# Fitting a minibinder to an aromatic surface and a backbone-rich loop on acylphosphatase

This site on an Actinomyces acylphosphatase posed a mixed chemical problem. Tryptophan and phenylalanine rings offered greasy surface to cover, but they lay beside a glycine-containing loop with exposed backbone and a helix bearing both acidic and basic side chains. A binder had to bury the rings without leaving the neighbouring polar groups cut off from water and unpaired.

Target sequence: MERRFFDVFRRQPSNPEPAAEAPAARADGDRAAGGSGEANDAAPASDRHRTIHAIVSGRVQGVGFRWSCMEEGERLGLVGEVRNLDDGDVEVFAQGPADDVARMIAWLYHGPRWASVASVRITDMNPGSLRHRAFIMGN

Starting minibinder, 94 residues: SLSDLSRDERALLFDADEDINFLFKRHPKLKKALKEIVKALKGTKSEKAIKKAMKKKGYKKLSEKSSKSVKAYLKALSKDPGFRKELRKYRREQ

In silico complex, binder last:
Amino acid sequence: MERRFFDVFRRQPSNPEPAAEAPAARADGDRAAGGSGEANDAAPASDRHRTIHAIVSGRVQGVGFRWSCMEEGERLGLVGEVRNLDDGDVEVFAQGPADDVARMIAWLYHGPRWASVASVRITDMNPGSLRHRAFIMGN
Amino acid sequence: SLSDLSRDERALLFDADEDINFLFKRHPKLKKALKEIVKALKGTKSEKAIKKAMKKKGYKKLSEKSSKSVKAYLKALSKDPGFRKELRKYRREQ
């Protein structure tokens, strides 16, 4: 039983206030929209997947970038990996729904607090070409 | 504890290059968090796995004065499945 390990993450002084589930956007208006028709081409472009290779330059090694990138990739539900390169750059592979990959790209331009990102070079890869099952730190 | 660290502070603990003594001087909460992690893992399967990984890298034990031994410990911890599971759970509850 490893309850002490769990306590590392749940520390608070004493009485946790329980209340706060996510505010329920229980917008369950089950109202059928009249005239539903139908015929629009609202294609589910948001279902598209995207796979990228990124090279991030600047003061980006040794400042928490890889760890933060891994946490961001996990938060976004992406798979891929982040690595330090010998030339001081950080290399990122990311794959997932196109909107979430776009959010990752936006994050790469900023990084964690102590990083100073000078440039990000993005190359699209064939969708689905990564075999990763999670977002990991490669090194 | 880790719950007292911002996301960026957690990232420094696991991914900073500078000497650990200088890091802990500038960020005392990181040193405290490490001590609490070590204490929390005592007697657990995670502790055994981390000690084994450190031995493979030539470190018989964690020495808080040795920056290399601290970084070896943190690298092993960052890959530990129990720790990763708890960190993901913590993030979801935020």
């Amino acid at each position: 039983m490893e309850r002490r390990f769990f306590d590392v993450f749940r520390r608070q002084p004493s009485n946790p206030e329980p209340a706060a589930e996510a505010p329920a956007a229980r917008a369950d208006g089950d109202r059928a929209a009249g005239g539903s028709g139908e015929a629009n081409d609202a294609a589910p472009a948001s279902d598209r997947h995207r796979t990228i290779h990124a090279i991030v330059s600047g003061r980006v090694q040794g400042v928490g970038f890889r760890w933060s990138c891994m946490e961001e990739g996990e938060r976004l539900g992406l798979v891929g990996e982040v690595r330090n390169l010998d030339d001081g750059d950080v290399e990122v592979f990311a794959q997932g729904p196109a909107d979430d990959v776009a959010r990752m790209i936006a994050w790469l331009y900023h990084g964690p607090r102590w990083a100073s990102v000078a440039s990000v070079r993005i190359t699209d890869m064939n969708p689905g070409s990564l075999r990763h099952r999670a977002f990991i730190m490669g090194n | 504890s880790l719950s007292d660290l911002s996301r960026d502070e957690r990232a420094l603990l696991f991914d900073a290059d500078e000497d650990i003594n200088f890091l802990f001087k500038r960020h005392p909460k990181l040193k405290k968090a490490l001590k609490e992690i070590v204490k929390a893992l005592k007697g657990t399967k995670s502790e055994k796995a981390i000690k084994k990984a450190m031995k493979k890298k030539g470190y018989k034990k964690l020495s808080e004065k040795s920056s290399k031994s601290v970084k070896a410990y943190l690298k092993a911890l960052s890959k530990d499945p129990g720790f990763r599971k708890e960190l993901r759970k913590y993030r979801r509850e935020q």

Nothing here was measured, as the structures were predicted and every verdict on binding was inferred from them. Each mutant was made from the best design so far and compared with it. All substitutions were in the binder, and target residues are marked as such.

## The aromatic face and the adjoining loop

The first mutant combined Asp17 to Tyr, in the loop after helix 1, with Phe83 to Leu in helix 6. Asp17 had rested against target Gly62 and shared a backbone hydrogen bond with it, while Phe83 lay on target Phe5 and Phe9. The pair came out far behind in the prediction. The binder could not be placed reliably, so crowding at the loop and loss of aromatic packing both remained possible causes.

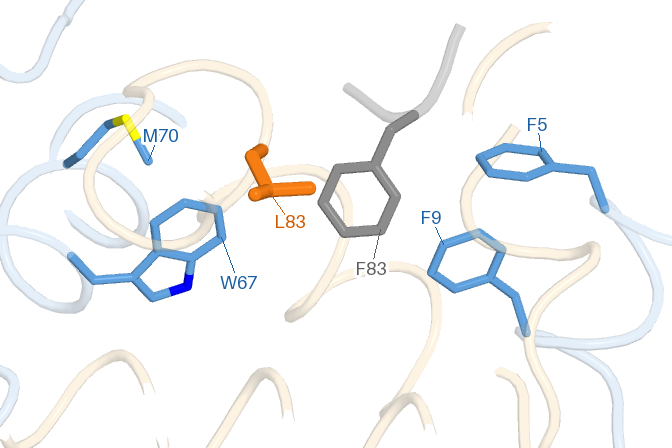
Phe83 to Leu, laid onto the earlier pose, with the old side chain in gray, the new one in orange and target Phe5, Phe9, Trp67 and Met70 in blue. In every panel, a dashed line is a polar contact in that particular model; the discussion ignores those that don't recur across predictions.

Phe14 to Leu changed a helix 1 residue that leaned on target Trp67. This mutant was superior by the score and became the best design so far. Leucine kept the Trp67 contact, and in a shifted pose binder Glu9 reached target Trp114 while the hydrogen bonds around binder Asp15 and Asp17 rearranged. The smaller side chain may have let the helix settle more comfortably against the indole. Leu14 was carried forward.

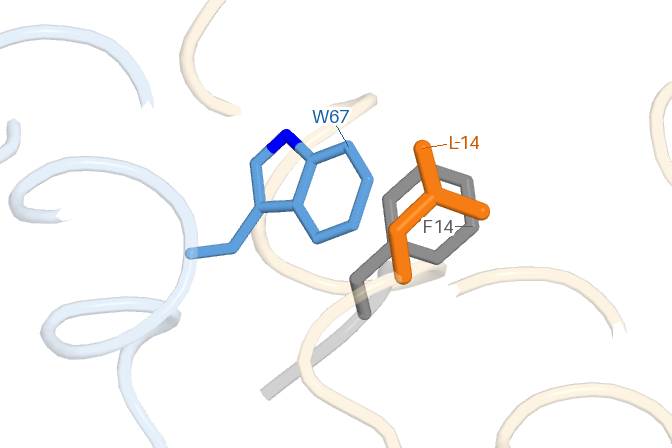
Phe14 to Leu beside target Trp67.

Next, Asp15 to Ser was paired with Ile37 to Arg. From its loop, Asp15 had hydrogen-bonded to the backbone of target Phe65, Arg66 and Trp67 and formed a salt bridge with that arginine, whereas Ile37 in helix 3 only grazed target Val8. The result was far inferior by the score. Ser15 kept some hydrogen bonding but lost the salt bridge and the bond to target Phe65, and Arg37 found no lasting partner. These target residues begin a helix, where free backbone NH groups welcome a carboxylate, so losing the aspartate was the likelier cause, though it was not isolated.

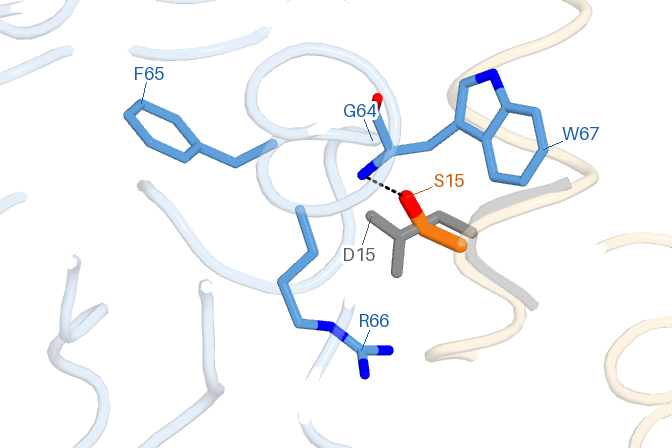
Asp15 to Ser against target Gly64, Phe65, Arg66 and Trp67.

## Helix 6 and the loop after helix 1

Arg91 to Glu reversed the charge of a helix 6 residue that formed salt bridges with target Glu71 and Glu74. The mutant came out about level in the prediction and was not kept. Both bridges were gone, and Glu91 sat near the like charge of target Glu71. Such ion pairs may have been worth little here, as often happens where water competes for the charges.

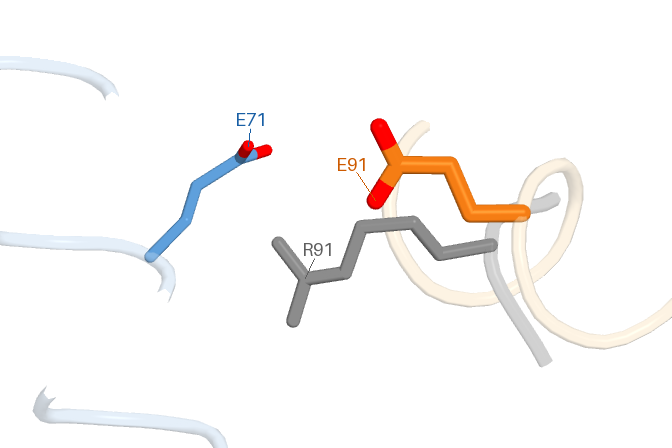
Arg91 to Glu near target Glu71, with the old binder laid onto the new pose.

Tyr90 to Met replaced a helix 6 ring that touched target Phe9 and hydrogen-bonded to its backbone. By the score, little changed. Methionine still lay against that phenylalanine without the hydrogen bond, and binder Glu86 picked up target Phe6. The tyrosine's bond appeared dispensable, but with no gain the substitution was left out.

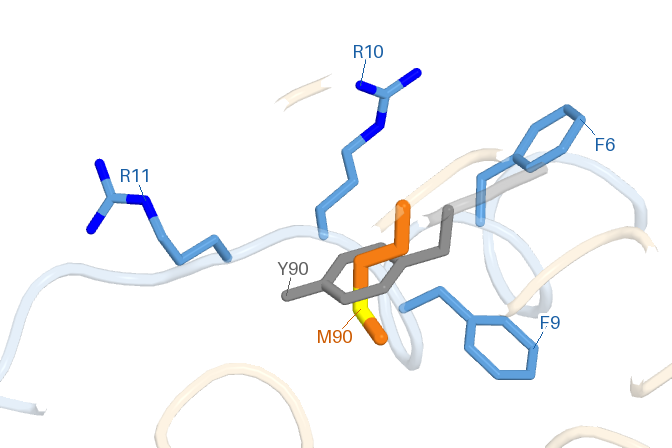
Tyr90 to Met among target Phe6, Phe9, Arg10 and Arg11.

Asp15 to Phe came with Arg88 to His, altering both the carboxylate at the start of the target helix and a helix 6 residue that merely brushed target Glu74. This mutant fell far behind in the prediction, and no trustworthy pose emerged. A phenyl ring can neither accept the aspartate's hydrogen bonds nor pair its charge with target Arg66, which made position 15 the stronger suspect.

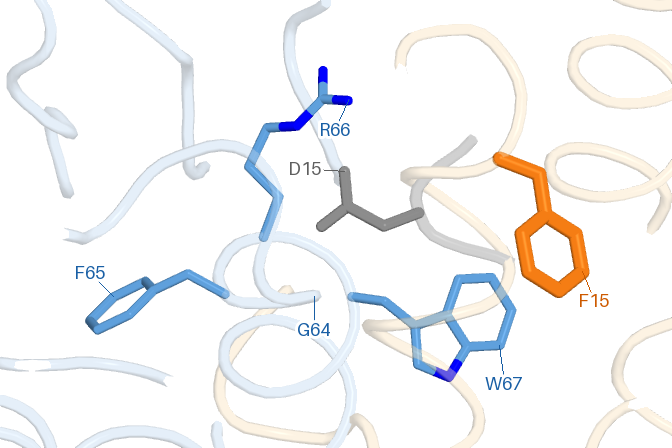
Asp15 to Phe, laid onto the earlier pose, with target Gly64, Phe65, Arg66 and Trp67.

Phe83 to Asn, made alone, exchanged the ring lying on target Phe5 and Phe9 for a small amide. It was inferior by the score. Asn83 held no consistent contact, and further along helix 6, Glu86 let go of target Phe5 and Leu87 of target Trp67. The phenylalanine probably helped seat this whole stretch on the target's aromatic rings.

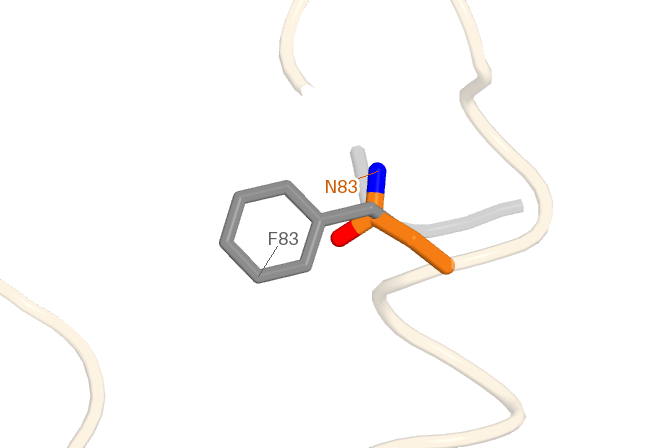
Phe83 to Asn, with the old binder laid onto the new pose and no target residue near enough to draw.

## The binder's N-terminal segment and helix 6

Leu2 to Gln put a polar side chain where the binder's opening loop touched target Phe9. The prediction had the two designs roughly even. Gln2 only skimmed target Arg4, but binder Asp4 now met that arginine, and binder Leu5 and Arg10 met target Phe5. These new contacts may have offset the loss.

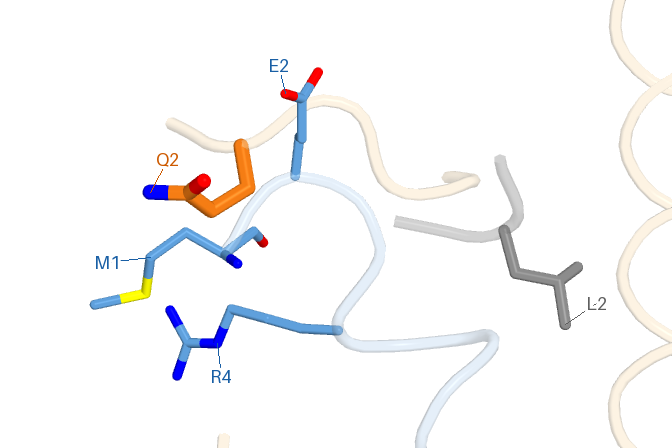
Leu2 to Gln near target Met1, Glu2 and Arg4, with the old binder laid onto the new pose.

Ser3 to Thr was combined with Arg84 to Tyr. Ser3 had lain against target Arg11, and Arg84 in helix 6 had stretched over target Trp67 and Met70 to form a salt bridge with Glu74. The mutant came out behind in the prediction. Thr3 scarcely reached target Phe9, Tyr84 went to target Phe5, and binder Leu87 lost target Trp67. The new ring may have drawn helix 6 into a poorer position, although the threonine could also have contributed.

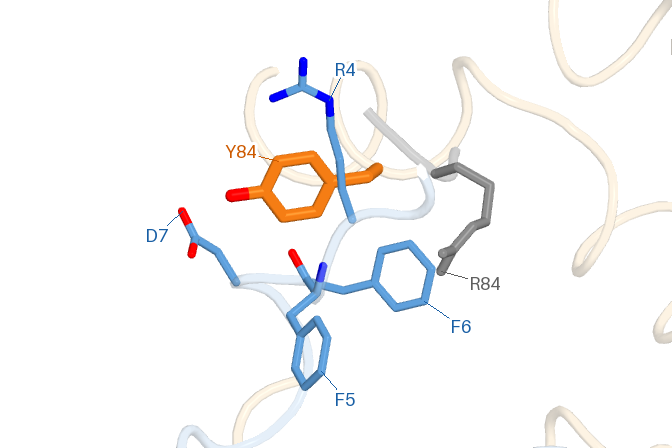
Arg84 to Tyr with target Arg4, Phe5, Phe6 and Asp7, the old binder laid onto the new pose.

Another mutant joined Asp4 to Asn with Arg84 to Asn. Asp4 had made only glancing contact with target Gln12, in contrast to the arginine's reach across target Trp67, Met70 and Glu74. The score was essentially unchanged. Asn4 had no regular partner and Asn84 just brushed target Trp67, suggesting that the arginine's contacts mattered less than their appearance implied.

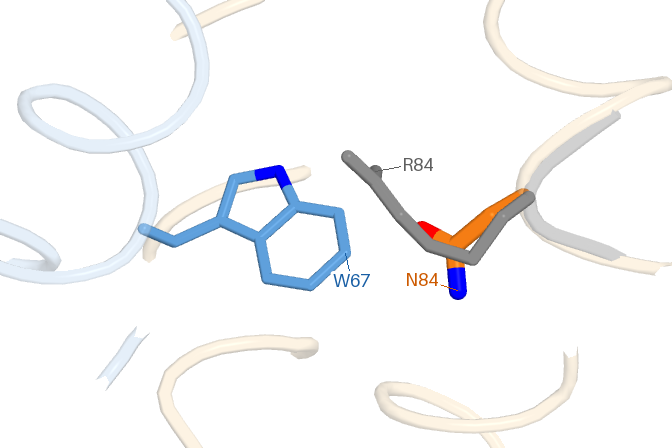
Arg84 to Asn beside target Trp67, with the old binder laid onto the new pose.

Arg7 to Lys conserved the charge of a helix 1 residue that lightly touched target Glu71. It came out neither ahead nor behind. Lysine hovered at the edge of target Glu71 and Glu72, so either cation seemed adequate beside this acidic patch, and Arg7 stayed.

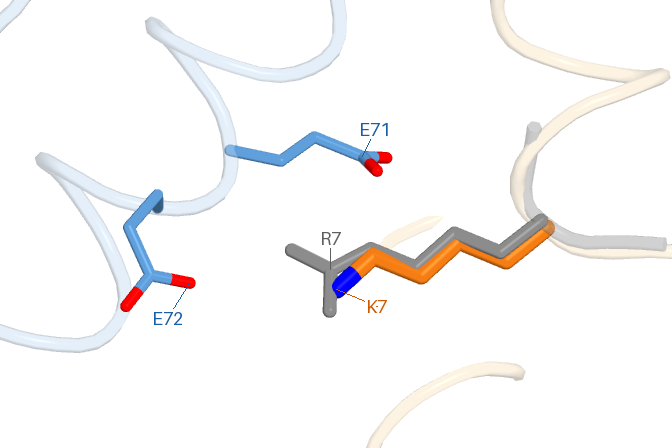
Arg7 to Lys near target Glu71 and Glu72, with the old binder laid onto the new pose.

## Around the target's two tryptophans and the helix 6 edge

Asp8 to Met was made together with Arg84 to Tyr. Asp8 in helix 1 had nestled against target Pro112, Arg113 and Trp114, while Arg84 spanned target Trp67, Met70 and Glu74. The combination was far inferior by the score and gave no dependable model of the complex. A short acid plausibly suited the target's arginine-bearing loop better than methionine did, but Tyr84 had already appeared in one losing mutant and might have shared the blame.

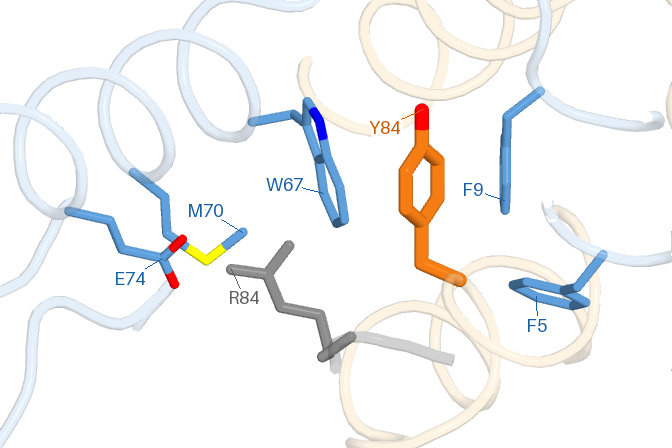
Arg84 to Tyr, laid onto the earlier pose, among target Phe5, Phe9, Trp67, Met70 and Glu74.

Asp15 to Lys and Arg91 to Tyr changed the salt-bridge partner of target Arg66 and that of target Glu71 and Glu74, respectively. The mutant landed far behind in the prediction, with its placement unresolved. Lysine would bring positive charge to both an arginine and the positive end of a target helix. Since position 91 had tolerated even charge reversal, Lys15 was the more probable problem.

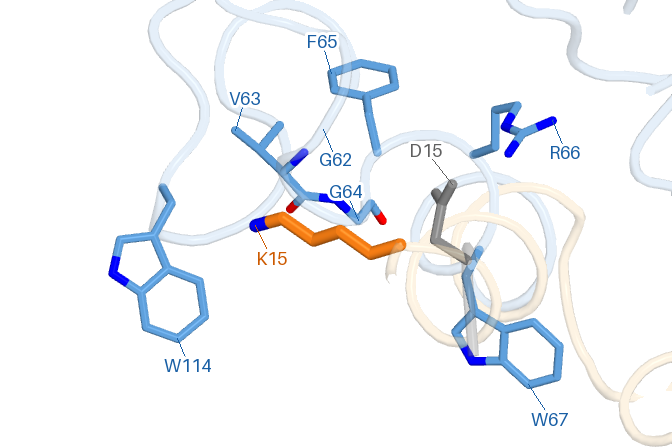
Asp15 to Lys, laid onto the earlier pose, with target Gly62 through Trp67 and Trp114.

Tyr90 to Leu revisited the residue that touched target Phe9 and bonded to its backbone. The outcome was a near tie by the score. Unlike methionine, leucine did not even keep a steady hold on the target, which strengthened the inference that position 90 contributed little.

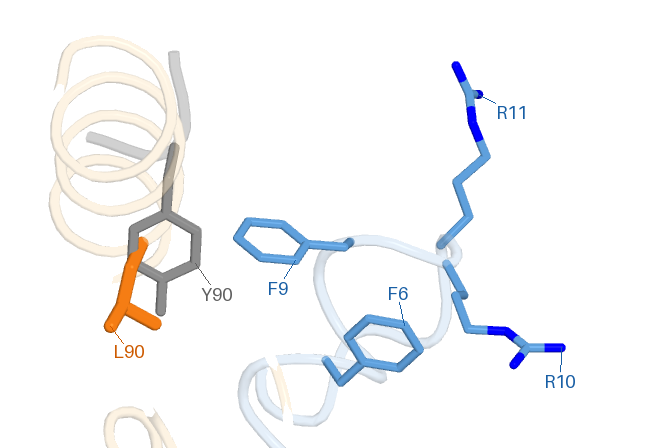
Tyr90 to Leu with target Phe6, Phe9, Arg10 and Arg11.

Within helix 1, Asp8 to Val was paired with Arg10 to Tyr. Asp8 had sat against target Pro112, Arg113 and Trp114, and Arg10 had no persistent contact. This mutant came out far behind, and the prediction offered no credible pose to inspect. Valine lacks the charge, and its branched side chain is less favourable in a helix. Both mutants that replaced Asp8 thus fared badly, though each carried a second substitution.

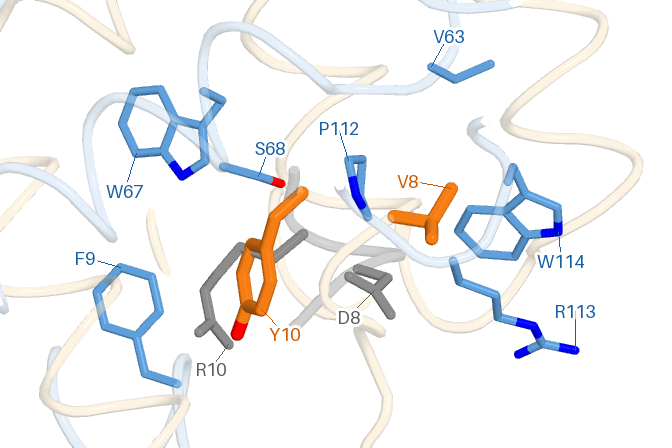
Asp8 to Val and Arg10 to Tyr, laid onto the earlier pose, with target residues including Phe9, Trp67, Pro112, Arg113 and Trp114.

In helix 6, Leu87 to Ile accompanied Arg91 to Glu. The leucine had rested on target Trp67, and the arginine had paired with target Glu71 and Glu74. The mutant was about equal by the score. Ile87 made only light contact with target Trp67 and Glu71, and Glu91 again lay near that glutamate. This end of the helix seemed tolerant of looser packing as well as altered charge.

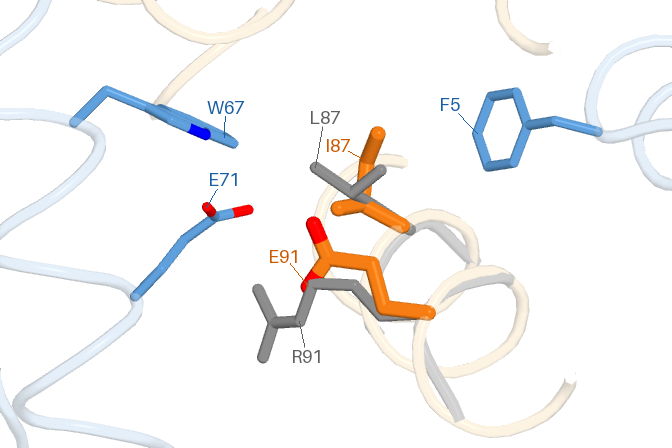
Leu87 to Ile and Arg91 to Glu near target Phe5, Trp67 and Glu71, with the old binder laid onto the new pose.

Asp4 to Gly and Arg84 to Glu altered the residue that grazed target Gln12 and the one that crossed target Trp67 and Met70 to Glu74. The pair was far inferior by the score. The binder adopted a different pose, with Gly4 lacking a stable contact and Glu84 just reaching target Val8. Because the mutant with neutral Asn84 had held level, repulsion from target Glu74 was a better explanation than loss of the arginine alone. Added flexibility from the glycine could not be excluded.

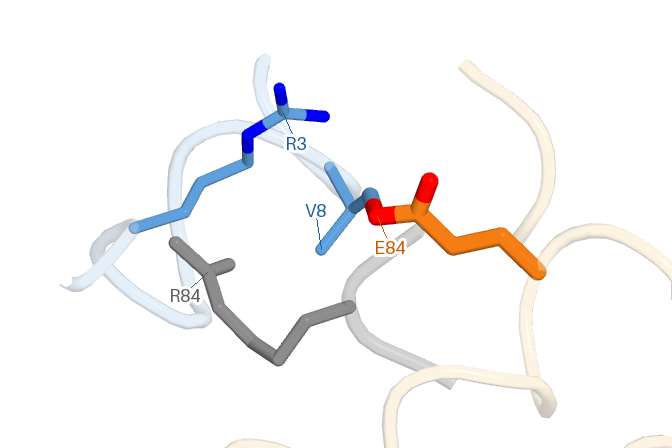
Arg84 to Glu near target Arg3 and Val8, with the old binder laid onto the new pose.

## The end of helix 1 and the target's glycine loop

Leu13 to Phe enlarged a helix 1 residue that had no sustained contact with the target. It came out behind in the prediction. Phe13 made none either, but in the shifted pose binder Glu9 lost target Trp114 and binder Glu86 lost target Phe5, while binder Phe83 gained target Phe6. No direct contact explained the result, so the ring may have acted through the binder's own packing.

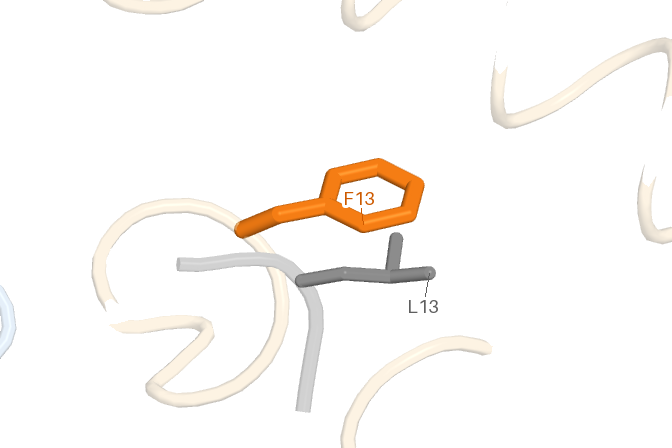
Leu13 to Phe, with no target residue close enough to draw.

Ala16 to Pro and Asp17 to Gly changed the loop just after Asp15. Ala16 had no regular partner, while Asp17 touched target Gly62 and hydrogen-bonded to its backbone and to target Asn84. The mutant was superior by the score, and both substitutions were kept. Pro16 lightly touched target Gly62, and Gly17 bonded to it backbone to backbone. Binder Asp15 regained a similar bond with target Gly64, while giving up one to target Arg66 and one to Trp67. Proline restricts a backbone and glycine permits unusual angles, so together they may have shaped a better-fitting turn, but neither could be credited alone.

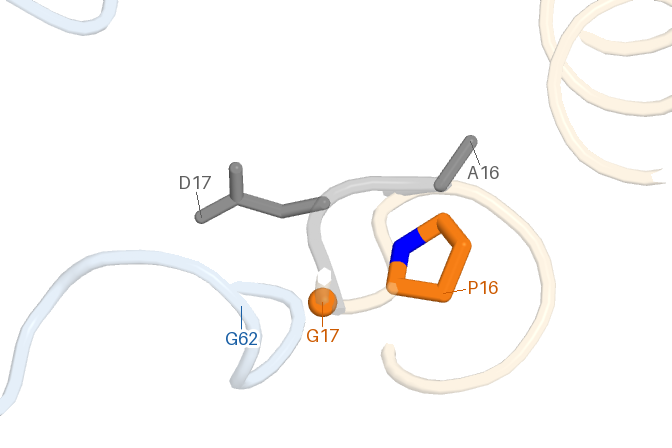
Ala16 to Pro and Asp17 to Gly beside target Gly62, with the old binder laid onto the new pose.

## The whole interface

The best design overall carried Phe14 to Leu, Ala16 to Pro and Asp17 to Gly. It came out far ahead of the starting design, with a confidently predicted interface.

Final sequence: SLSDLSRDERALLLDPGEDINFLFKRHPKLKKALKEIVKALKGTKSEKAIKKAMKKKGYKKLSEKSSKSVKAYLKALSKDPGFRKELRKYRREQ

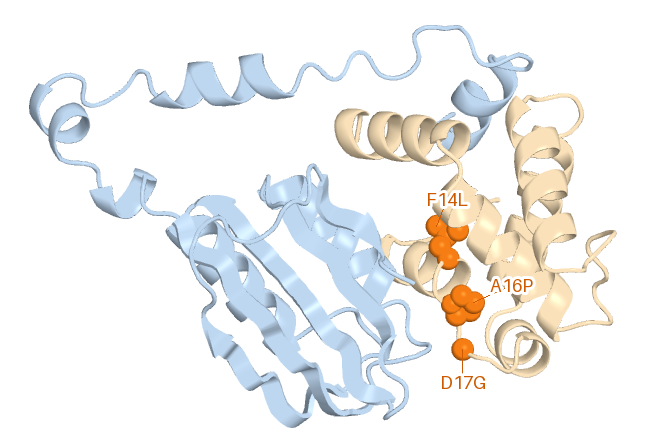
The whole final complex, with the target in pale blue, the binder in pale orange and side chains that differ from the start as orange spheres.

The predictions favored a short acid at binder position 15, where it met the backbone at the start of a target helix and paired with target Arg66. They also favored aspartate at position 8, against target Pro112, Arg113 and Trp114. Every mutant replacing either fell far behind, although all were double mutants. Near Asp15, leucine was preferred to phenylalanine at position 14 against target Trp67, and a Pro-Gly pair at 16 and 17 suited the backbone around target Gly62.

On helix 6, the predictions favored keeping Phe83 on target Phe5 and Phe9. Binder positions 2, 7, 87, 90 and 91 accepted the replacements tried, even where a salt bridge or hydrogen bond disappeared. The changes to avoid were removing either key aspartate, putting a small polar residue at 83, enlarging Leu13 to phenylalanine and, less certainly, placing tyrosine or glutamate at 84.